Designing a minibinder against a bacterial N-acetyltransferase

The target, a bacterial N-acetyltransferase: MPEDWDDLFAVASDPLIWEQHPESDRYKEDVFKIFFREALESGGAFVIIDKKSQQIIGSTRFYGYDPEKSEIEIGWTFLARKYWGGRYNREMKRLMLTHAFKFVERVVFFVGAKNFRSQKAMEKLGAIRNGMVKRTYGNHPSALNVKYVIKKPHGM

The starting minibinder, 66 residues long: MAAALLALSVLFDPGLFLSSRDGIFMYLPGAARPRSDEERERLEREYDERDVERYRARRERRARRR

This is the structural model for those sequences.
Amino acid sequence: MPEDWDDLFAVASDPLIWEQHPESDRYKEDVFKIFFREALESGGAFVIIDKKSQQIIGSTRFYGYDPEKSEIEIGWTFLARKYWGGRYNREMKRLMLTHAFKFVERVVFFVGAKNFRSQKAMEKLGAIRNGMVKRTYGNHPSALNVKYVIKKPHGM
Amino acid sequence: MAAALLALSVLFDPGLFLSSRDGIFMYLPGAARPRSDEERERLEREYDERDVERYRARRERRARRR
């Protein structure tokens, strides 16, 4: 929605959000326009709202549903910096994982090899490293990523 | 092709809405953002109802495969 664009870009325009990301220029309007268009085209992107403030605080995305492997990716996640290091990332991931595990056995994440903040966050969630892969981000050179996996818990 | 489209619709129906009790809610950009607590609560109930229907459908498929 057009109203979501203005609020999402207001969050995304902070360059410190992207500092460790392989595509570190996502704070620029022309770059974020492509990011936003791809989110809409994916069919799996969410806008995240803080219930207390009623503000848009970021976005996240399901991608690459593979029924043969019984897996899906979560990524393209960003949050306004005031919501970092706390329960908001955990709550967002919990909601997405609970939903995904109704349909798949595994959820995968790809985190830039130099994105140490996000790697630590993944490990706190209990994700297990499962290899390294190169991924391409827009017109940037391919960047090495750590693959993380969370398996569906027993009893779910 | 029809099976692939059906599988996507199970995961990403247009009304997909995820909500936590005291933290955040999340919605797809193509869906209408809830504008009131009442609308949000309605979307939460609809998610729960679809979840029950998905559970029943999985049980019915298992029964037919036996």

The site on the target combined an exposed strand, including V47 and I49, with a largely hydrophobic surface formed by F46, I48 and a helix bearing M92, L95, H99, K102 and F103. The binder's second strand, positions 23 to 28, paired with the target strand through backbone hydrogen bonds. Its first strand and the loop before it covered more of the hydrophobic surface, while its second helix faced target K51 and K102.

All structures and binding changes described here were computed by a model, and none was measured.

1. With L to Y at position 18, the binder was predicted to bind the target less tightly. In the first strand, L18 had rested against target F46, L95 and H99, whereas the tyrosine variant could not be placed reliably. A larger ring with a polar tip may have fitted this surface poorly. The starting sequence remained the working design.

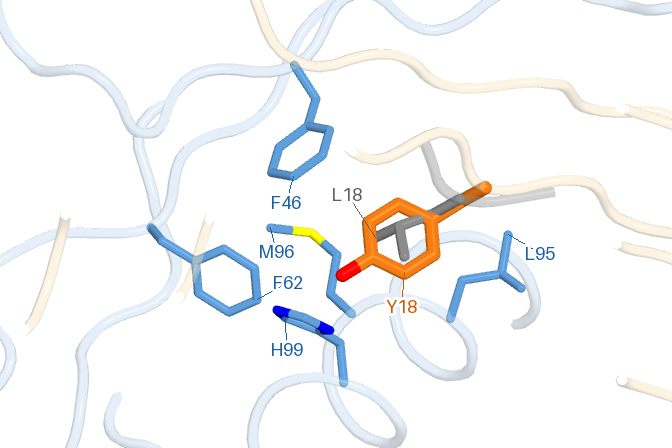
L to Y at binder position 18, with the old side chain in gray, the new one in orange, and target F46, F62, L95, M96 and H99 in blue. The close-ups each come from a single predicted structure, whose polar contacts are dashed; the text goes by what most predictions agree on, which may be fewer bonds.

2. The binder was changed by R to F at position 54, and what followed was a large enhancement of predicted binding. In the second helix, R54 had held a positive charge close to target K102. Phenylalanine instead lay against target K102 and F103, and binder Y55 also came into contact with K102. The substitution probably exchanged repulsion for nonpolar packing, and it entered the working design.

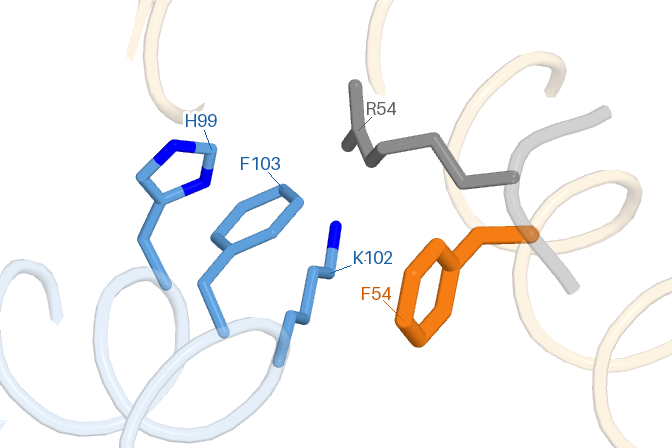
R to F at position 54, beside target H99, K102 and F103.

3. F to L at position 25 made the binder much worse at binding in the model. In the second strand, F25 had paired its backbone with target I49 and laid its ring against I49 and K51. The leucine variant had no dependable bound arrangement, so the cause could not be traced to a contact. F25 was kept.

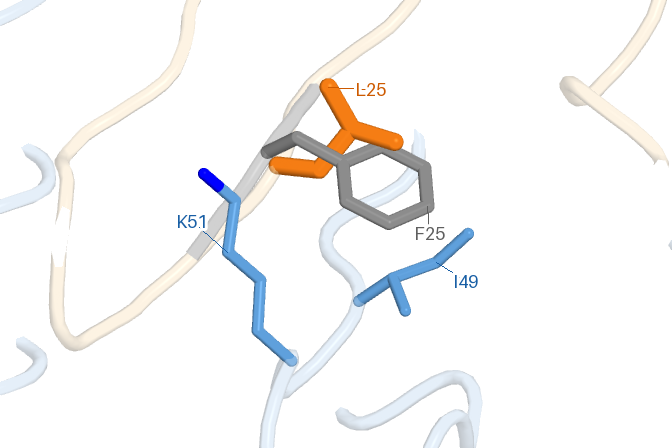
F to L at position 25, beside target I49 and K51.

4. When F to I at position 25 was modeled, the complex was strongly destabilized. Isoleucine is hydrophobic and generally suits strands, yet with it replacing the ring that met target I49 and K51, the binder's placement became uncertain. Those properties alone were apparently not enough, and the substitution was dropped.

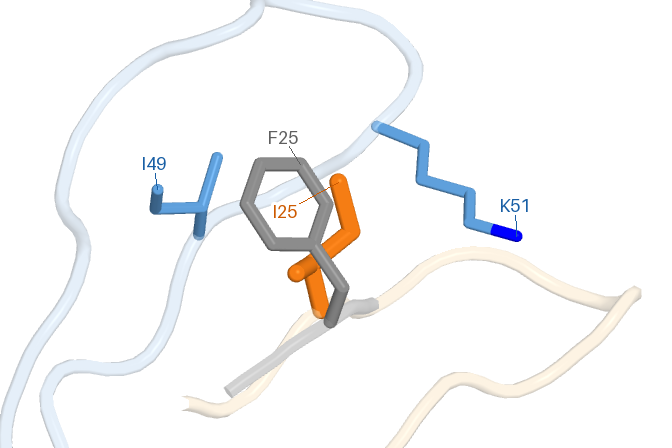
F to I at position 25, with target I49 and K51.

5. The binder carrying F to V at position 25 roughly matched the working design in predicted binding. Valine preserved the backbone bond to target I49 and the packing against I49 and K51. Elsewhere, gains such as binder L18 reaching target M96 came with losses such as the bond from binder S19 to target K51. The contacts did not explain why valine was tolerated when leucine and isoleucine were not. The working design kept F25.

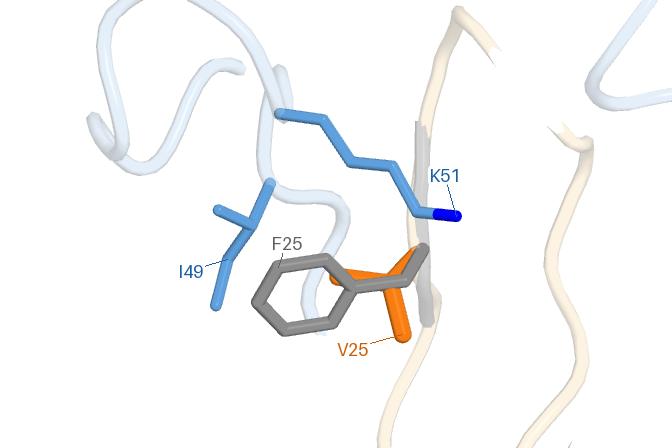
F to V at position 25, next to target I49 and K51.

6. This round introduced R to K at position 40, and the outcome was a steep decline in predicted binding. In the second helix, R40 had leaned on target K51 despite their like charges. Lysine kept the charge but left no trustworthy model of the complex, suggesting that arginine's reach or its broad guanidinium group mattered. R40 stayed.

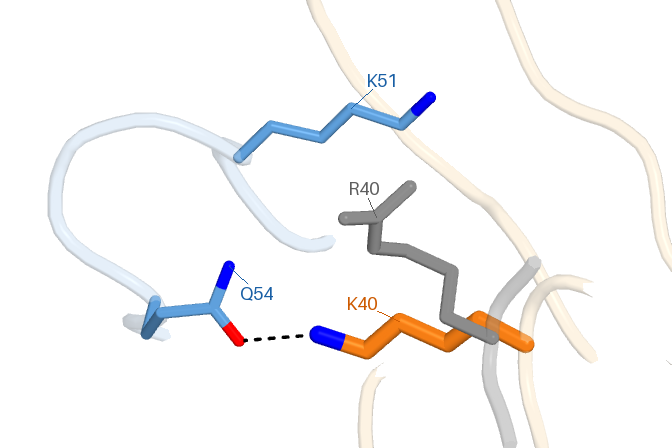
R to K at position 40, near target K51 and Q54.

7. With G to I at position 23 and M to R at position 26, the binder was predicted to bind far less tightly. G23 had paired with the backbone of target K51, and M26 had nestled among target F46, I48, M92 and L95. Now the binder shifted: I23 took over much of the hydrophobic patch held by binder I24, and binder D22 took the backbone bond to target K51. R26 formed a salt bridge with target D4 and paired with V47. The strand seemed to have slipped by one residue, perhaps to keep arginine unburied. Neither substitution was kept.

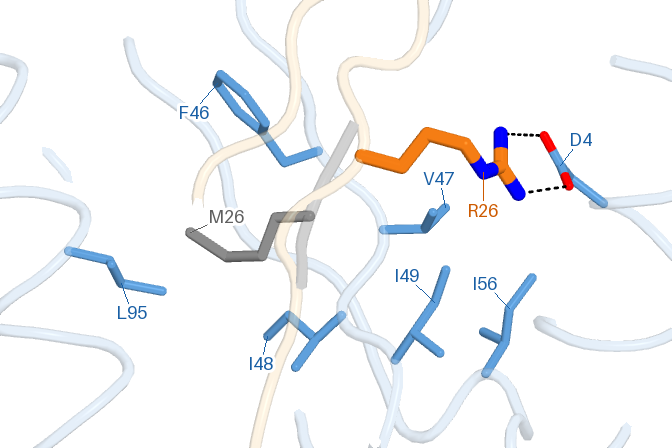
M to R at position 26, with target residues including D4, F46, V47, I48 and I49.

8. The binder was changed by Y to W at position 47, with essentially no net effect on predicted binding. From the second helix, Y47 had hydrogen-bonded to target H99 and K102, whereas tryptophan simply rested against H99. Packing by the larger ring may have offset the lost bonds. The working design retained Y47.

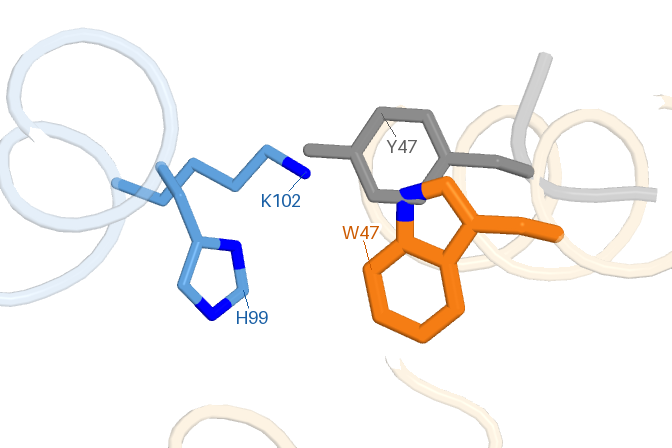
Y to W at position 47, beside target H99 and K102.

9. R to W at position 33 made the binder bind worse in the model. From its loop, R33 had touched target I49 and hydrogen-bonded to the backbone of Q54. Tryptophan found no lasting partner, and binder S20, I24 and P29 lost some packing, although other residues gained some. A long, flexible hydrogen-bond donor seemed better suited here, and R33 stayed.

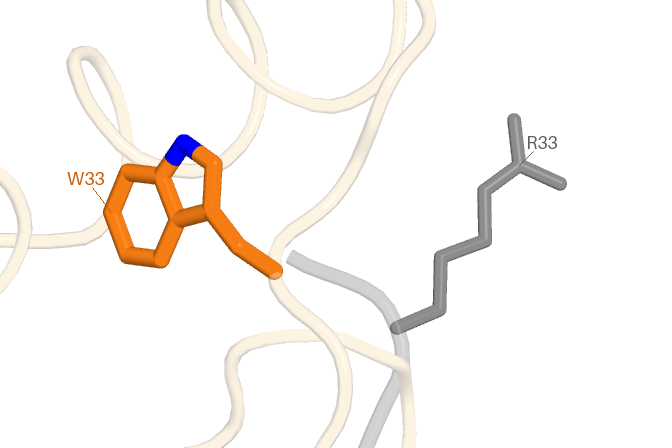
R to W at position 33, with the old binder laid onto the new pose and no target residue near enough to draw.

10. When M to Y at position 26 and F to R at position 54 were modeled together, the complex was greatly destabilized. M26 had occupied the hydrophobic patch around target F46 and M92, and F54 had covered target K102 and F103; the variant could not be positioned with confidence. Restoring arginine reversed the favorable substitution of round 2, so tyrosine's own effect remained unknown. Both were discarded.

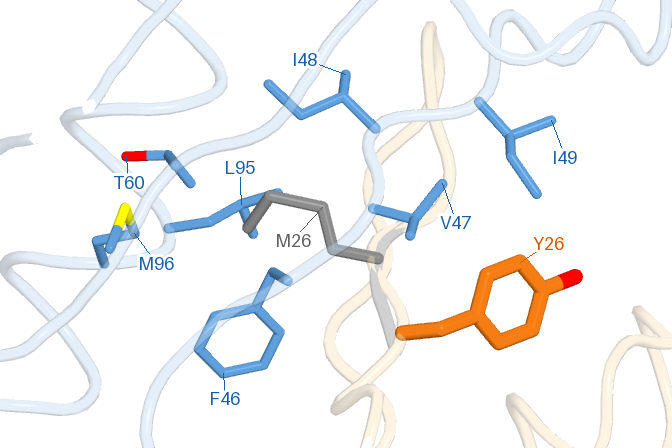
M to Y at position 26, among target residues including F46, I48, L95 and M96.

11. The binder carrying R to I at position 33 fell far short of the working design in predicted binding. Like tryptophan, isoleucine made no persistent contact with the target, and its side chain could not replace arginine's hydrogen bond to target Q54. Binder S19 also lost its bond to target K51. New contacts elsewhere apparently did not compensate, and R33 was retained.

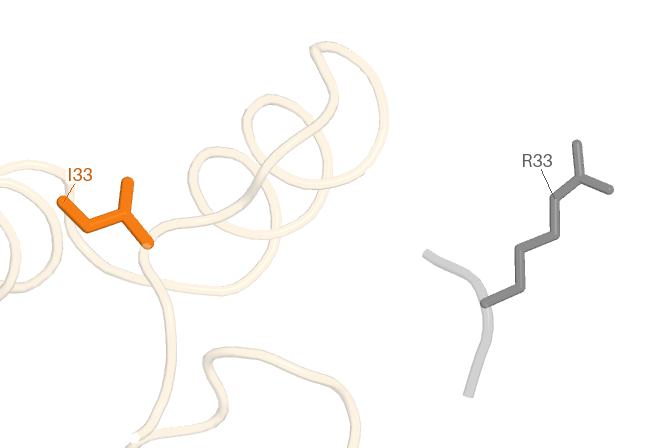
R to I at position 33, with the old binder overlaid on the new pose and no target residue within drawing range.

12. This round introduced E to D at position 44, and the outcome was a large decline in predicted binding. Either acid formed a salt bridge from the second helix to target K51. With aspartate, however, binder R40 left K51, and binder R33 traded its bond to target Q54 for a salt bridge with D4. The shorter side chain may have kept its bridge only by rearranging its surroundings. E44 stayed.

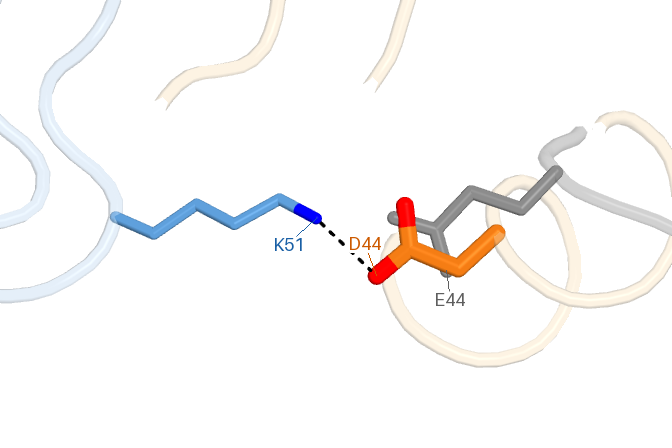
E to D at position 44, beside target K51.

13. With L to V at position 11 and L to K at position 18, the binder was expected to bind less tightly. The loop residue L11 had contacted target Y65 and F103 and bonded through its backbone to H99, while valine held no stable contact. K18 hydrogen-bonded to target H99 but gave up F46 and brought a positive charge near K102, and binder Y47 lost its hydrogen bonds to the target. Either substitution could have been responsible, and neither was adopted.

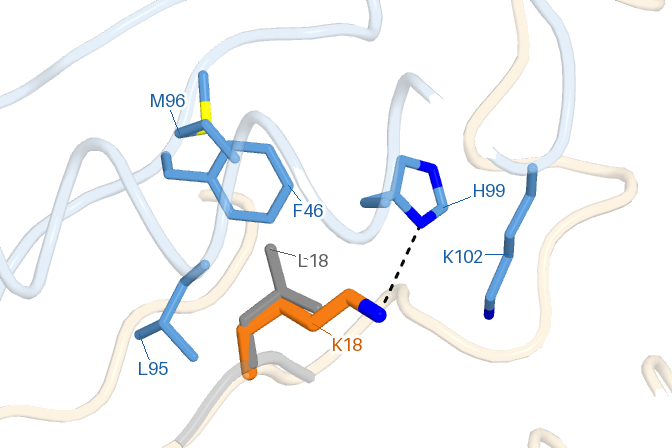
L to K at position 18, with target F46, L95, M96, H99 and K102.

14. The binder was changed by Y to N at position 27, and severe impairment of predicted binding followed. In the second strand, Y27 had paired with the backbone of target V47, lain across V47 and I49, and hydrogen-bonded to D4. No reliable complex emerged with asparagine, which was probably too short and polar to fill these roles. Y27 was kept.

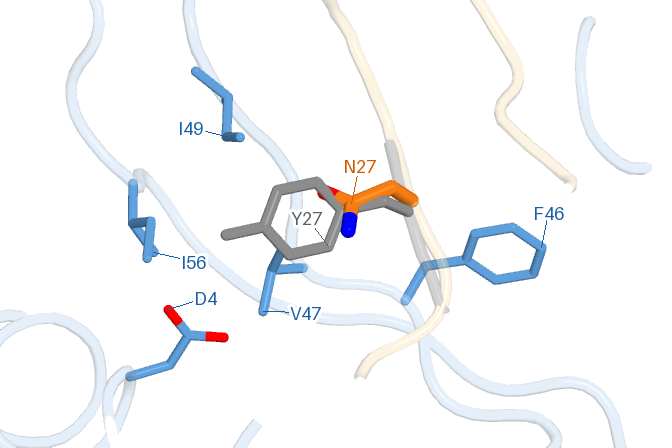
Y to N at position 27, with target D4, F46, V47, I49 and I56.

15. M to K at position 26 made the binder bind far worse in the model, and its position on the target became uncertain. Lysine is long and flexible like methionine, but burying its charge among target F46, I48, M92 and L95 would likely be costly. Unlike rounds 7 and 10, this round isolated position 26. M26 remained in the working design.

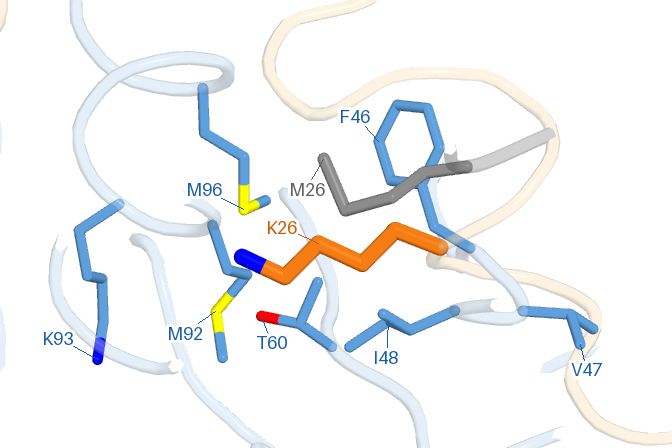
M to K at position 26, with the variant laid onto the earlier design's pose near target residues including F46, I48, M92 and M96.

16. When L to F at position 11 and P to G at position 29 were modeled, the complex was stabilized. F11 kept the backbone bond to target H99 and the contact with F103, and it now lay against F62, I72, H99 and A100 rather than Y65. In the loop after the second strand, G29 exchanged proline's packing against target L40 and A45 for backbone hydrogen bonds with M1 and A45. A better-filled pocket and a backbone NH, which proline lacks, could each have helped, but their shares could not be separated. Both substitutions entered the working design.

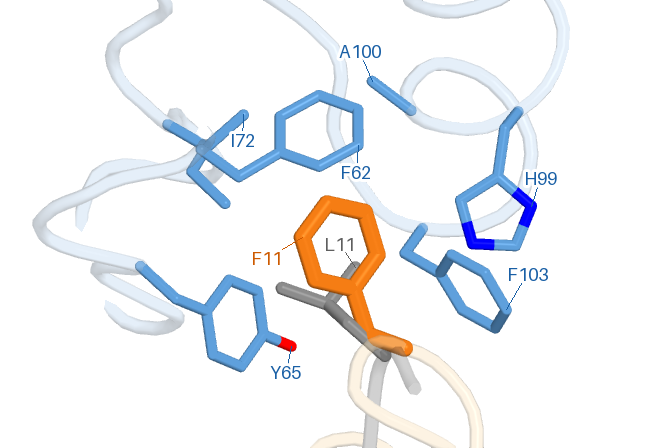
L to F at position 11, among target F62, Y65, I72, H99, A100 and F103.

17. The updated binder carrying F to L at position 25 greatly underperformed the working design in predicted binding. This time leucine could be placed, and it kept phenylalanine's contacts with target I49 and K51. The losses lay elsewhere, between binder F11, I24 and R33 and target H99, I49 and Q54, respectively. The effect may therefore have been indirect. F25 again stayed.

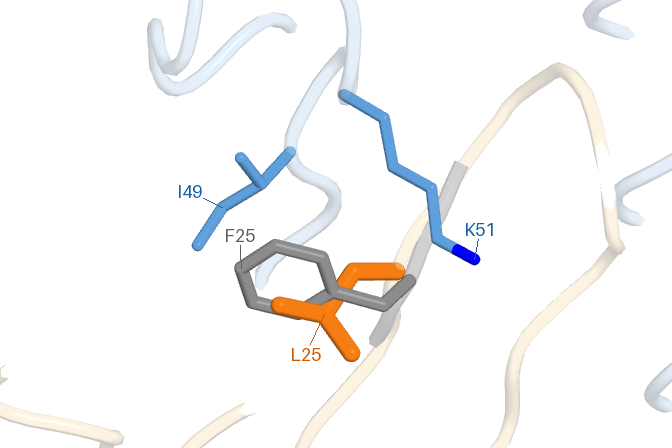
F to L at position 25, shown with target I49 and K51.

18. This round introduced R to D at position 21 and M to R at position 26, and the outcome was a sharp decline in predicted binding. The loop residue R21 had only grazed target K51, whereas M26 had been seated in the hydrophobic patch. The variant gave no convincing bound structure. Given round 15, the charge at position 26 was the likelier cause, although D21 was never tested alone. Both were dropped.

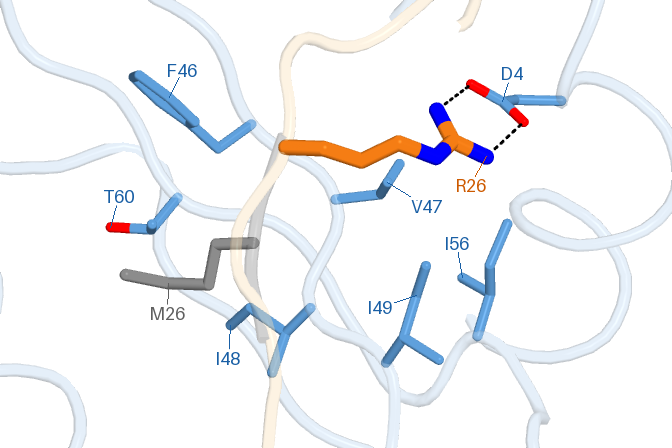
M to R at position 26, near target residues including D4, F46, I48, I56 and T60.

19. With V to P at position 10, the binder was predicted to bind more tightly. Proline kept valine's contact with target F103, and the backbone hydrogen bond to target H99 moved from binder F11 to P10. Binder F11 also reached target V104, and binder F12 reached target G43 and Y65. Proline's restricted backbone may have held the loop in a shape that seated these rings better. The substitution was carried forward.

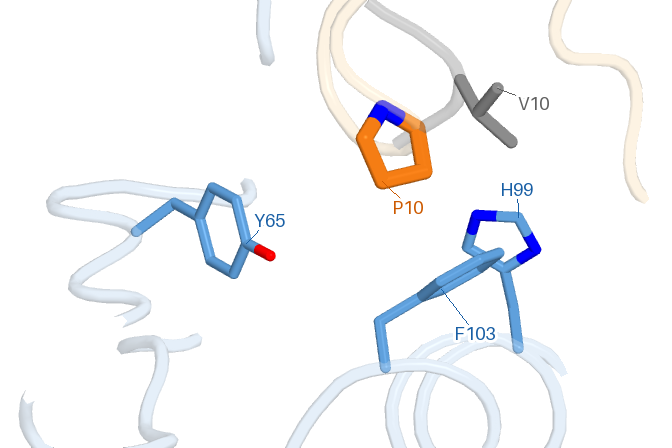
V to P at position 10, beside target Y65, H99 and F103.

The best design overall combined V to P at position 10, L to F at position 11, P to G at position 29 and R to F at position 54. It was predicted to bind far better than the starting binder, and its interface was modeled with confidence.

Its sequence: MAAALLALSPFFDPGLFLSSRDGIFMYLGGAARPRSDEERERLEREYDERDVEFYRARRERRARRR

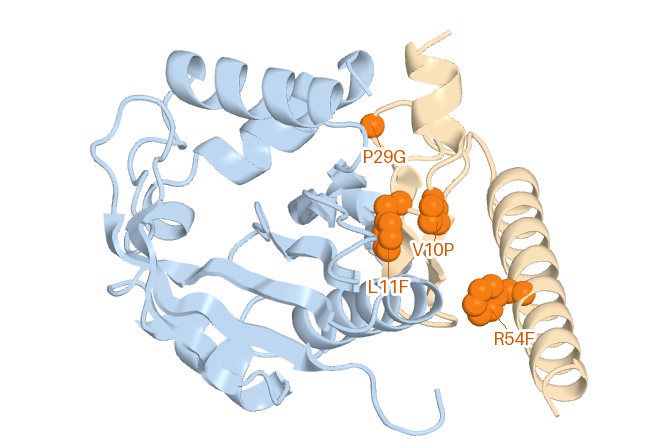
The whole final complex, with the target in pale blue, the binder in pale orange, and side chains that differ from the start as orange spheres.

Taken together, the predictions favored a binder strand paired with the target backbone from A45 to K51. Binder I24 and M26, supported by L18, supplied nonpolar side chains to the surface around target F46, I48, M92 and L95, while binder Y27 offered both a ring and a hydrogen bond to target D4. Position 25 accepted phenylalanine or valine, following no simple rule of size.

Around that strand, the predictions favored proline at binder position 10 and, as a pair, an aromatic ring at 11 with glycine at 29. At position 54 they preferred phenylalanine to a positive charge beside target K102 and F103, and position 47 accepted tyrosine or tryptophan. Near target K51 and Q54, they favored the long charged side chains of binder R33, R40 and E44.

The predictions argued against a positive charge at binder position 26, tyrosine at 18, leucine or isoleucine at 25, asparagine at 27 and hydrophobic replacements at 33. They also warned against assuming that conservative substitutions were safe, since lysine at 40 and aspartate at 44 each kept the charge and still greatly weakened modeled binding.